# Redesigning a nanobody against a HigA antidote protein

The target is a HigA family addiction module antidote protein from Oceanospirillaceae.

Target sequence: MSDTEVLSAPQFKPSHPGGIFKRQILAENNLTVTEAADRLGITRKHLSNFCNEHVPCSLDLAQRIAAATGSGVAMWINLQAKYDTWLAEHSEPPKVKAIG

Starting nanobody, numbered sequentially like the target: DVQLVESGGGLVQPGGSLRLSCAASGFISSINAMGWFRQAPGKEREFIGSIVFGTGLKFYAVSEKGRFTISRDNSKNTLYLQMNSLRPEDTAVYYCAARGKSSVNGLYQYWGQGTLVTVSS

A model of the two together, with the target as the first chain:
Amino acid sequence: MSDTEVLSAPQFKPSHPGGIFKRQILAENNLTVTEAADRLGITRKHLSNFCNEHVPCSLDLAQRIAAATGSGVAMWINLQAKYDTWLAEHSEPPKVKAIG
Amino acid sequence: DVQLVESGGGLVQPGGSLRLSCAASGFISSINAMGWFRQAPGKEREFIGSIVFGTGLKFYAVSEKGRFTISRDNSKNTLYLQMNSLRPEDTAVYYCAARGKSSVNGLYQYWGQGTLVTVSS
């Protein structure tokens, strides 16, 4: 086995944190978006956009989810980072000049 | 003033099942969530899943999809972890943890001593 565990190099597109929240929290606990948004102290519109993967998991949202679910803030931040990393590595980069 | 004691660990063959228990005692009214963690040799401690008191809300780490179930006995302060379809990579020390109502940042403040689960033929 390679040492990619340290760098985390997934071969498949990782799930967006919003999709994970929808499946692992809303569906697992039979919660509607409205009920969950009330518990998180955010608008239904904001949570719906997150669950539909239109907005990232912000630091504020990570804190709210961790507090409400017994999960850790770092876990949610890392889920977003894995998703962003895959997207960046599989997208055409901006045009830049090499430094050095 | 909150004590957690895990039990139920042991040796099990691949594909087997095991149920861990965590008995909580002391100032139970001071906690609002409990969870399970594990630590394999040479690895960082890994979150498995949690249950929030009051609401009963459950959350599981994605990597444990469908194989592990957390439950709590309503009449006792006992948390359970049912582990099915065990694999050698599940070998670890399993820890029960609790989060206090006054926890800042959502950190788990109370930890058990751990119970060893070995999955090997």

All structures and binding effects described here are computed predictions, and none has been measured.

## Step 1: Tyr108His

Tyr108His, in the nanobody's CDR3 loop, is predicted to be harmful. Histidine keeps an aromatic ring but is shorter and lacks tyrosine's hydroxyl. Neither design can be placed reliably on the target, so there are no contacts to explain the loss. The starting design remains the parent, the sequence on which the next swap is made.

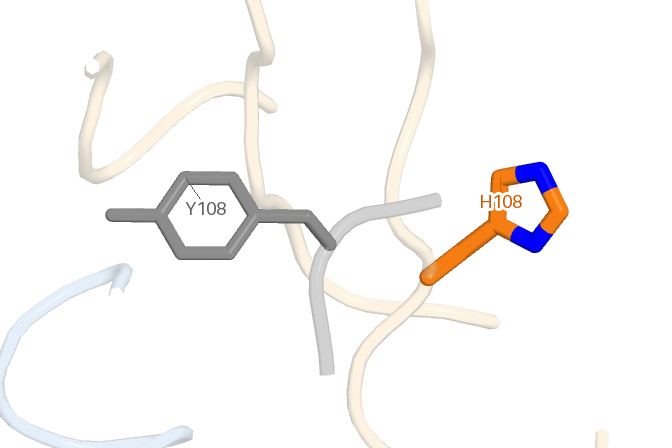
Tyr108His with the old binder laid onto the new pose, the old side chain gray and the new one orange; target residues, blue in close-ups, are too distant to appear here. In every panel, a dashed line is a polar contact in that particular model; the description keeps to bonds found in a majority of the models.

## Step 2: Arg99Tyr/Asn105Thr

The CDR3 pair Arg99Tyr/Asn105Thr scores below the parent. One swap trades a flexible, positive side chain for a ring, and the other trades an amide for a branched alcohol. The binding geometry is uncertain before and after, and neither swap can be singled out.

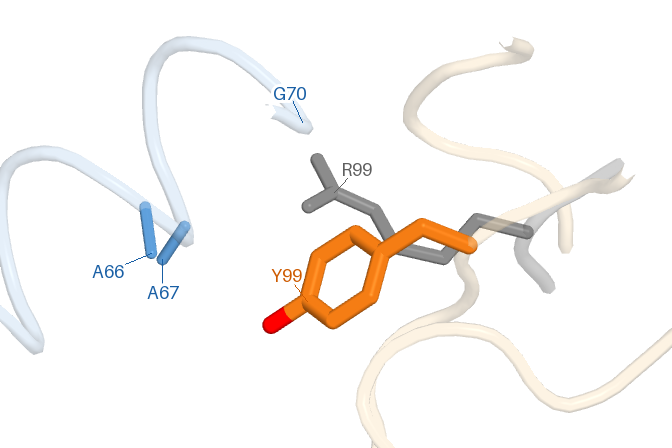
Arg99Tyr with target residues Ala66, Ala67 and Gly70.

## Step 3: Ser50Trp

Ser50Trp, in CDR2, comes out behind in the prediction. Tryptophan needs far more room than serine and has no hydroxyl. Either difference could matter, but without a dependable model of either complex the cause stays open.

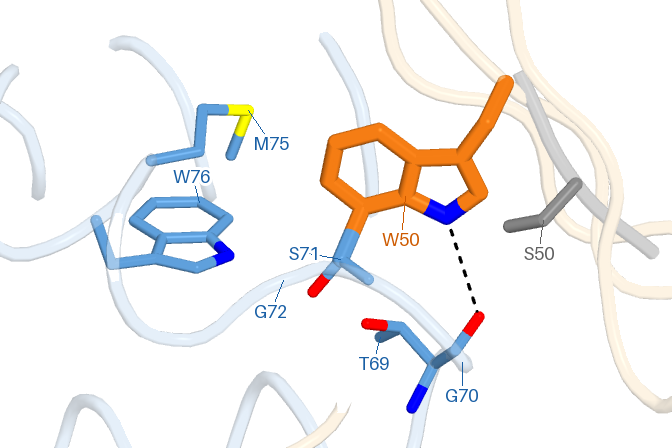
Ser50Trp with target residues including Thr69, Gly70, Met75 and Trp76.

## Step 4: Phe59Leu

Phe59Leu is a predicted loss. This CDR2 position stays hydrophobic but gives up its flat ring, which hints that greasiness alone is not enough. Neither version settles into a clear position on the target, so contacts cannot confirm that.

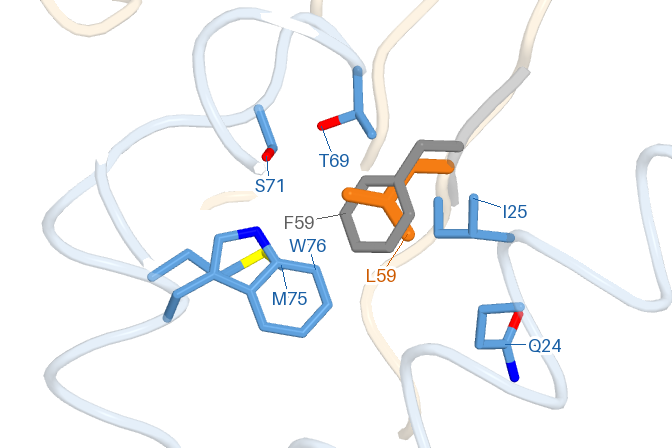
Phe59Leu with target residues including Gln24, Ile25, Met75 and Trp76.

## Step 5: Lys58Arg

Lys58Arg, also in CDR2, is predicted to be helpful, and the variant becomes the parent. The nanobody now takes up a well-defined position, with the backbone of Arg58 hydrogen-bonded to Asn29 in a target helix. Arginine keeps lysine's charge while offering more hydrogen-bond donors. A backbone bond does not require arginine, however, so this contact does not fully explain the gain.

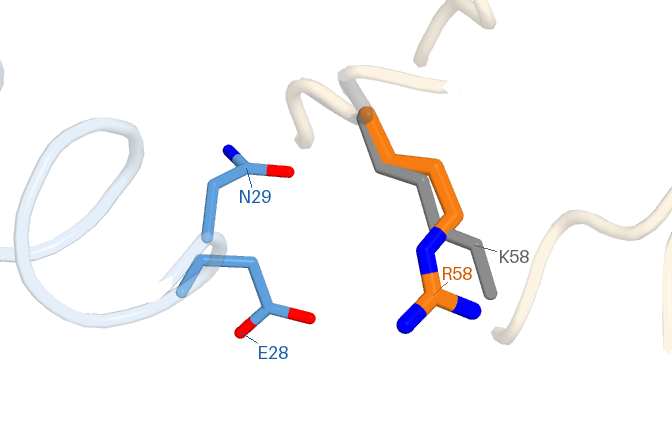
Lys58Arg beside the target's Glu28 and Asn29.

## Step 6: Ser50Asn

Ser50Asn scores far below the new parent. The nanobody's Ser50 hydrogen-bonds to the backbone of target Thr69 and rests against target Gly70, whereas with asparagine the complex is no longer well defined. Glycine has no side chain, so a partner can come very close to its backbone. Asparagine can form hydrogen bonds too, but is probably too large for such close quarters.

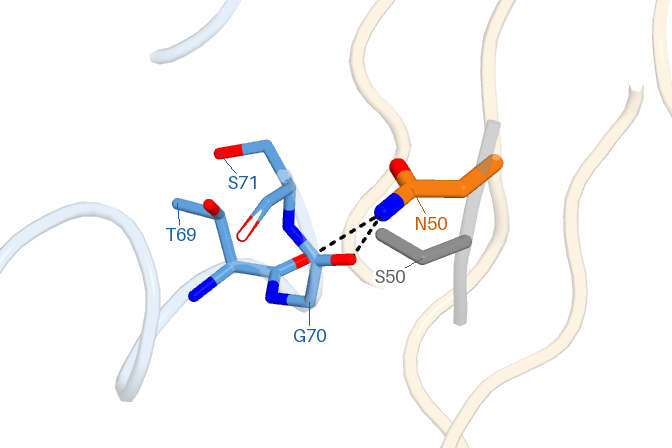
Ser50Asn with the target's Thr69, Gly70 and Ser71.

## Step 7: Leu57Ile/Phe59Pro

With Leu57Ile/Phe59Pro, the nanobody is expected to be a much weaker binder. In the parent's CDR2, Leu57 touches target Asn29 and Thr69, while Phe59 lies across target Gln24, Ile25, Ser71, Met75 and Trp76. The variant has no trustworthy placement. Proline removes the aromatic ring and constrains the backbone, making it the likelier cause, but this step cannot separate the swaps.

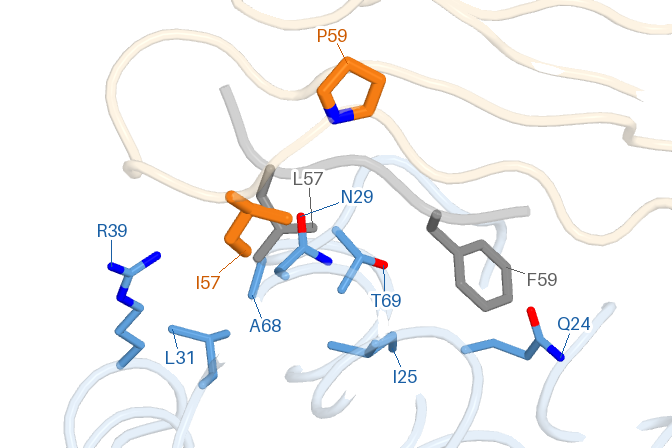
Leu57Ile/Phe59Pro laid onto the earlier design's pose, with target residues including Gln24, Ile25, Asn29 and Thr69.

## Step 8: Ser50Gly

Ser50Gly brings a large predicted loss. Serine's contacts with target Thr69 and Gly70 give way to an uncertain binding arrangement. Glycine cannot crowd anything, so excess size is not the only way to lose here. Together with the tryptophan and asparagine results, this suggests that the position needs both a small side chain and a hydrogen-bonding group.

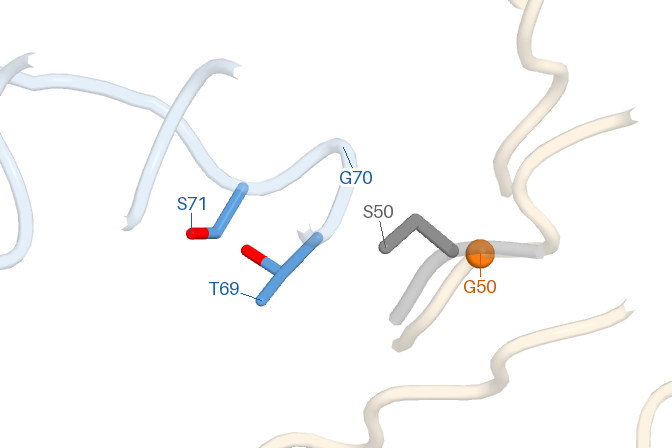
Ser50Gly near target residues Thr69, Gly70 and Ser71.

## Step 9: Val52Phe

Val52Phe, in CDR2, comes out behind the parent in the prediction. Valine sits against target Thr69, and with phenylalanine the nanobody's position becomes unclear. A bigger hydrophobic group can bury more surface when there is a pocket to receive it, but here the ring may simply lack room.

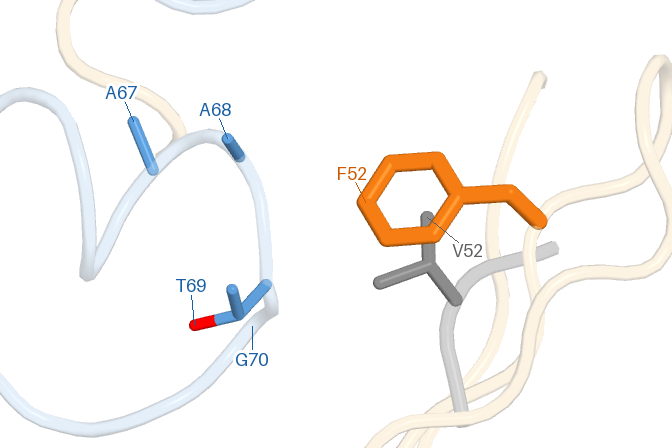
Val52Phe with the target's Ala67, Ala68, Thr69 and Gly70.

## Step 10: Ser50Leu/Arg99Met

Ser50Leu/Arg99Met is predicted to be very harmful. In the parent, Ser50 bonds to the backbone of target Thr69, and Arg99 bonds to the backbone of target Ala66 and Ala67, in a helix. Arginine is well suited to donating hydrogen bonds to backbone carbonyls. Neither new side chain can do that, and no reliable complex emerges, though each swap's share of the loss is unknown.

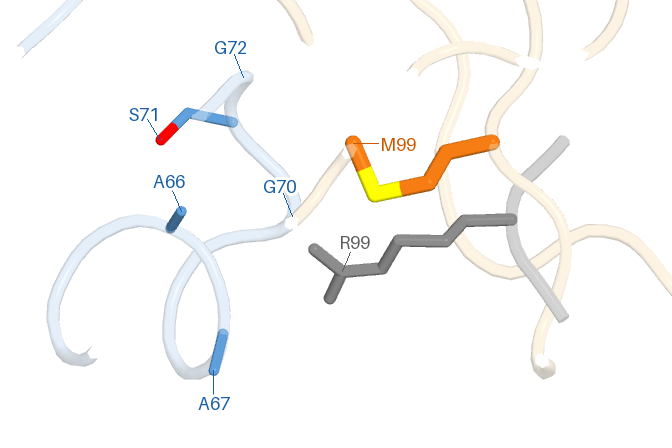
Arg99Met with target residues including Ala66, Ala67 and Gly70.

## Step 11: Leu107Glu

Leu107Glu scores above the parent and is carried forward. Neither leucine nor glutamate at this CDR3 position keeps a consistent contact with the target, so direct interactions do not explain the gain. A charged side chain may suit the solvent better or alter the loop's preferred shape, but both ideas are conjecture.

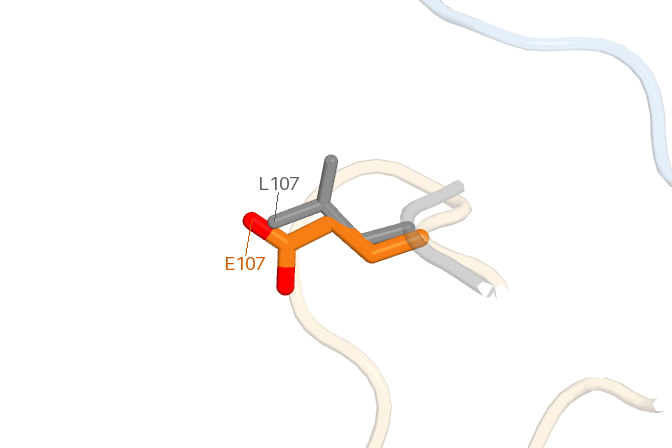
Leu107Glu, with no target residue near enough to be drawn.

## Step 12: Leu57Ser/Tyr108Asn

Leu57Ser/Tyr108Asn falls far behind in the prediction. The parent's Leu57 leans on target Thr69, while its Tyr108 lies against target Gly70 and hydrogen-bonds to that residue's backbone. The variant cannot be positioned with confidence. Serine offers little hydrophobic surface and asparagine lacks tyrosine's reach, so either swap, or both, could be responsible.

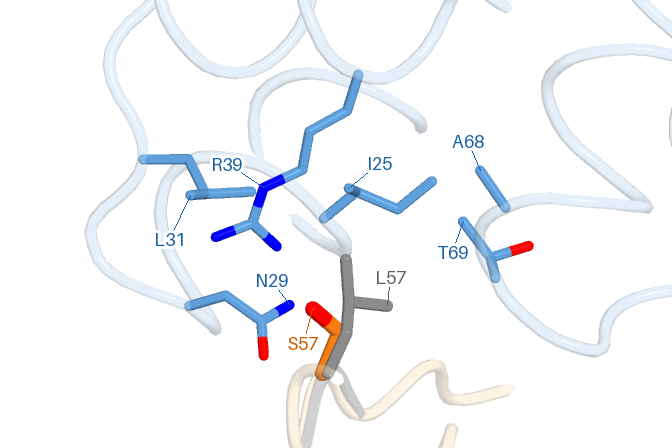
Leu57Ser laid onto the earlier design's pose, with target residues including Asn29, Leu31, Arg39 and Thr69.

## Step 13: Ser50Leu/Gly56Gln

The CDR2 pair Ser50Leu/Gly56Gln scores far below the parent. Beforehand, Ser50 engages target Thr69 and Gly70, and Gly56 only grazes target Asn29. Afterwards the binding mode is unresolved. Losing the serine hydroxyl fits the earlier losses at position 50, although replacing a flexible glycine could also strain the loop.

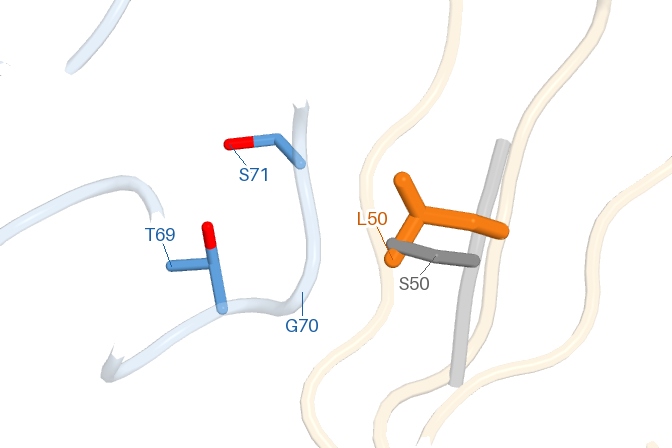
Ser50Leu alongside target Thr69, Gly70 and Ser71.

## Step 14: Ile28Thr/Leu57Ile

Ile28Thr/Leu57Ile is a predicted gain, and both swaps join the parent. Nanobody position 28, in CDR1, makes no lasting contact with either side chain. At position 57, leucine touches only target Thr69, whereas isoleucine also reaches target Asn29, Leu31 and Arg39. Elsewhere, the nanobody's Thr55 picks up target Arg39, and its Val62 loses touch with target Ile20.

Isoleucine branches closer to the backbone than leucine, which may fit this patch better. The contacts point toward position 57, but neither swap is tested alone. The result also adds to the suspicion that proline is the problem in step 7.

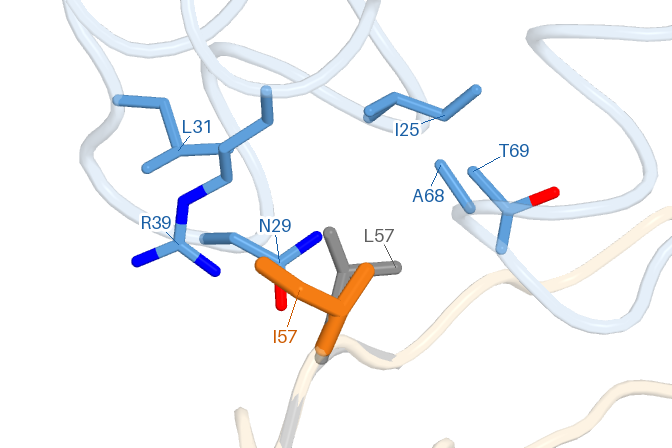
Leu57Ile with target residues including Asn29, Leu31, Arg39 and Thr69.

## Step 15: Phe59Ile

Phe59Ile is expected to make a much weaker binder. The parent's ring spans target Gln24, Ile25, Ser71, Met75 and Trp76, and with isoleucine no convincing complex is found. Since leucine also loses here, this largely hydrophobic patch seems to need a broad, flat ring that branched side chains cannot imitate.

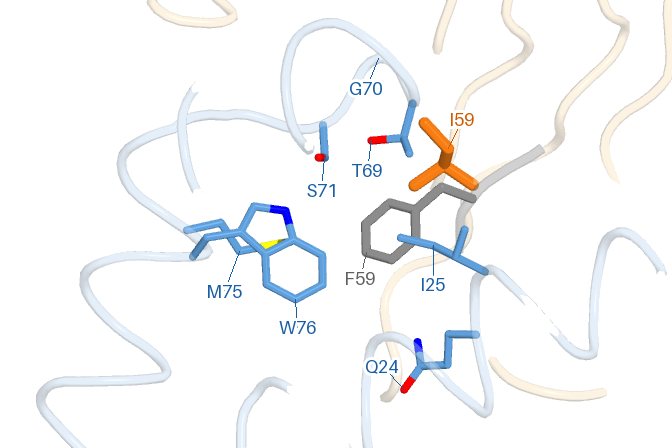
Phe59Ile laid onto the earlier design's pose, with target residues including Ile25, Ser71, Met75 and Trp76.

## Step 16: Val52Gly

Val52Gly comes out far ahead in the prediction and gives the new parent. Valine presses against target Thr69, while glycine only brushes target Ala68 and Thr69. The added interactions are mostly elsewhere in CDR2. Thr55 now rests on target Ala68 and hydrogen-bonds to its backbone, and Arg58 gains a bond to the backbone of target Glu28.

Some contacts disappear: nanobody Phe47 leaves target Ser71, Phe59 leaves target Trp76, and Arg99 loses its bond to target Ala67. Removing the valine side chain plausibly lets CDR2 settle into a fit that outweighs these losses. That reading agrees with the cost of bulky phenylalanine at position 52.

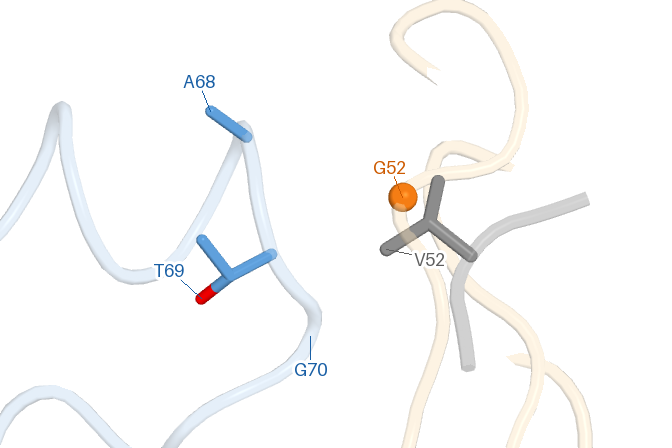
Val52Gly with the target's Ala68, Thr69 and Gly70.

## Step 17: Ile57Glu

Ile57Glu is predicted to be strongly harmful. Isoleucine nestles against target Leu31, Arg39 and Thr69, and the glutamate variant has no clear place on the target. A salt bridge to that arginine might seem possible, but the patch also presents plenty of nonpolar surface. Partly burying a charge there probably costs more than any pairing returns.

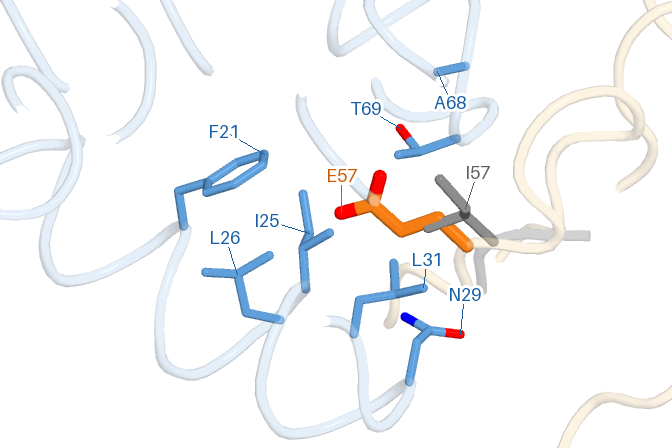
Ile57Glu laid onto the earlier design's pose, with target residues including Ile25, Asn29, Leu31 and Thr69.

## Step 18: Arg58Gln

Arg58Gln scores below the parent. Glutamine keeps the bond from its own backbone to target Asn29, but arginine's side-chain bonds to Asn29 and to the backbone of target Glu28 are gone. Glutamine is shorter and neutral. Because lysine also trails arginine, the advantage likely comes from a long side chain ending in several donors, beyond charge alone.

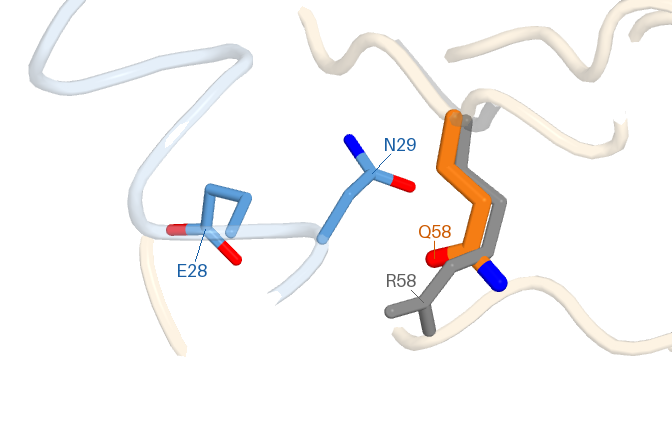
Arg58Gln next to target Glu28 and Asn29.

## Step 19: Asn32Ser

Asn32Ser, in CDR1, is predicted to be harmless, scoring about level with the parent, and is not kept. Both side chains make only glancing contact with target Ala67, which may be why the swap matters so little. The nanobody's Phe59 regains target Trp76, with no clear overall benefit.

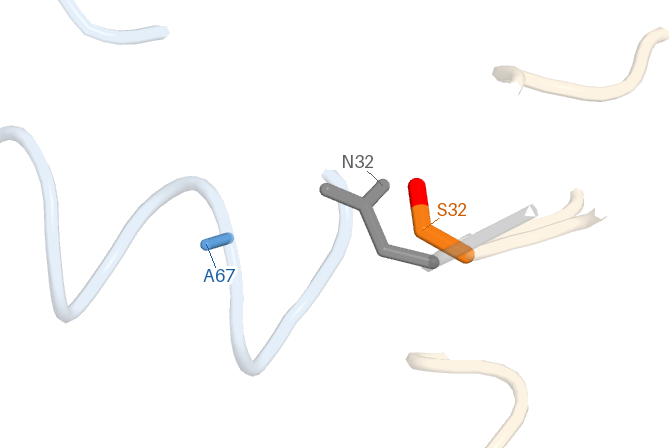
Asn32Ser with the target's Ala67.

## The resulting design

The best design is the one from step 16. It carries Ile28Thr/Val52Gly/Leu57Ile/Lys58Arg/Leu107Glu, scores far above the starting nanobody and has a confidently predicted interface.

Final sequence: DVQLVESGGGLVQPGGSLRLSCAASGFTSSINAMGWFRQAPGKEREFIGSIGFGTGIRFYAVSEKGRFTISRDNSKNTLYLQMNSLRPEDTAVYYCAARGKSSVNGEYQYWGQGTLVTVSS

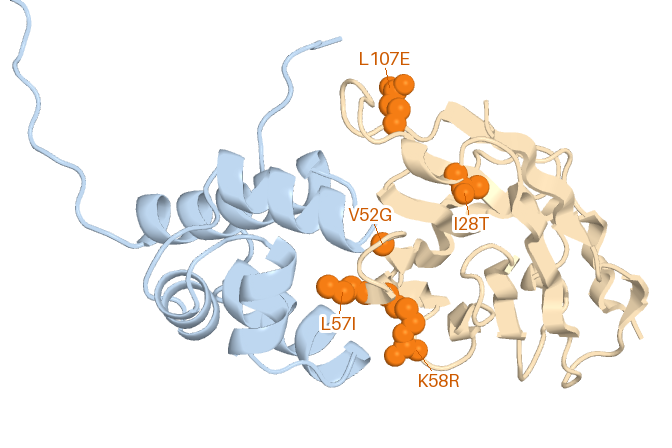
The whole final complex, with the target pale blue, the nanobody pale orange and the side chains that differ from the start as orange spheres.

## What this target wants from a binder

The predictions favor an interface led by CDR2 that combines hydrogen bonds to the target's backbone with well-shaped hydrophobic packing. On the polar side, nanobody position 50 favors serine, whose small side chain bonds to the backbone of target Thr69. Position 58 favors arginine, which reaches target Glu28 and Asn29. The nanobody's Thr55 bonds to target Ala68 and its framework Tyr60 rests on target Glu28, though neither position is varied.

For packing, position 59 favors phenylalanine against target Ile25, Ser71 and Met75. Position 57 suits a hydrophobic side chain such as isoleucine against target Leu31, Arg39 and Thr69. Position 52 does best with glycine, apparently because it makes room for its neighbors to engage.

CDR3 adds further bonds to the target backbone, from Arg99 to target Ala66 and Ser71 and from Tyr108 to target Gly70. Both long hydrogen-bond donors look worth keeping, although Arg99 is only ever changed alongside another residue.

The predictions argue against enlarging or removing the side chain at 50, adding bulk at 52, placing a negative charge at 57, shortening the arginine at 58 or giving up the aromatic ring at 59.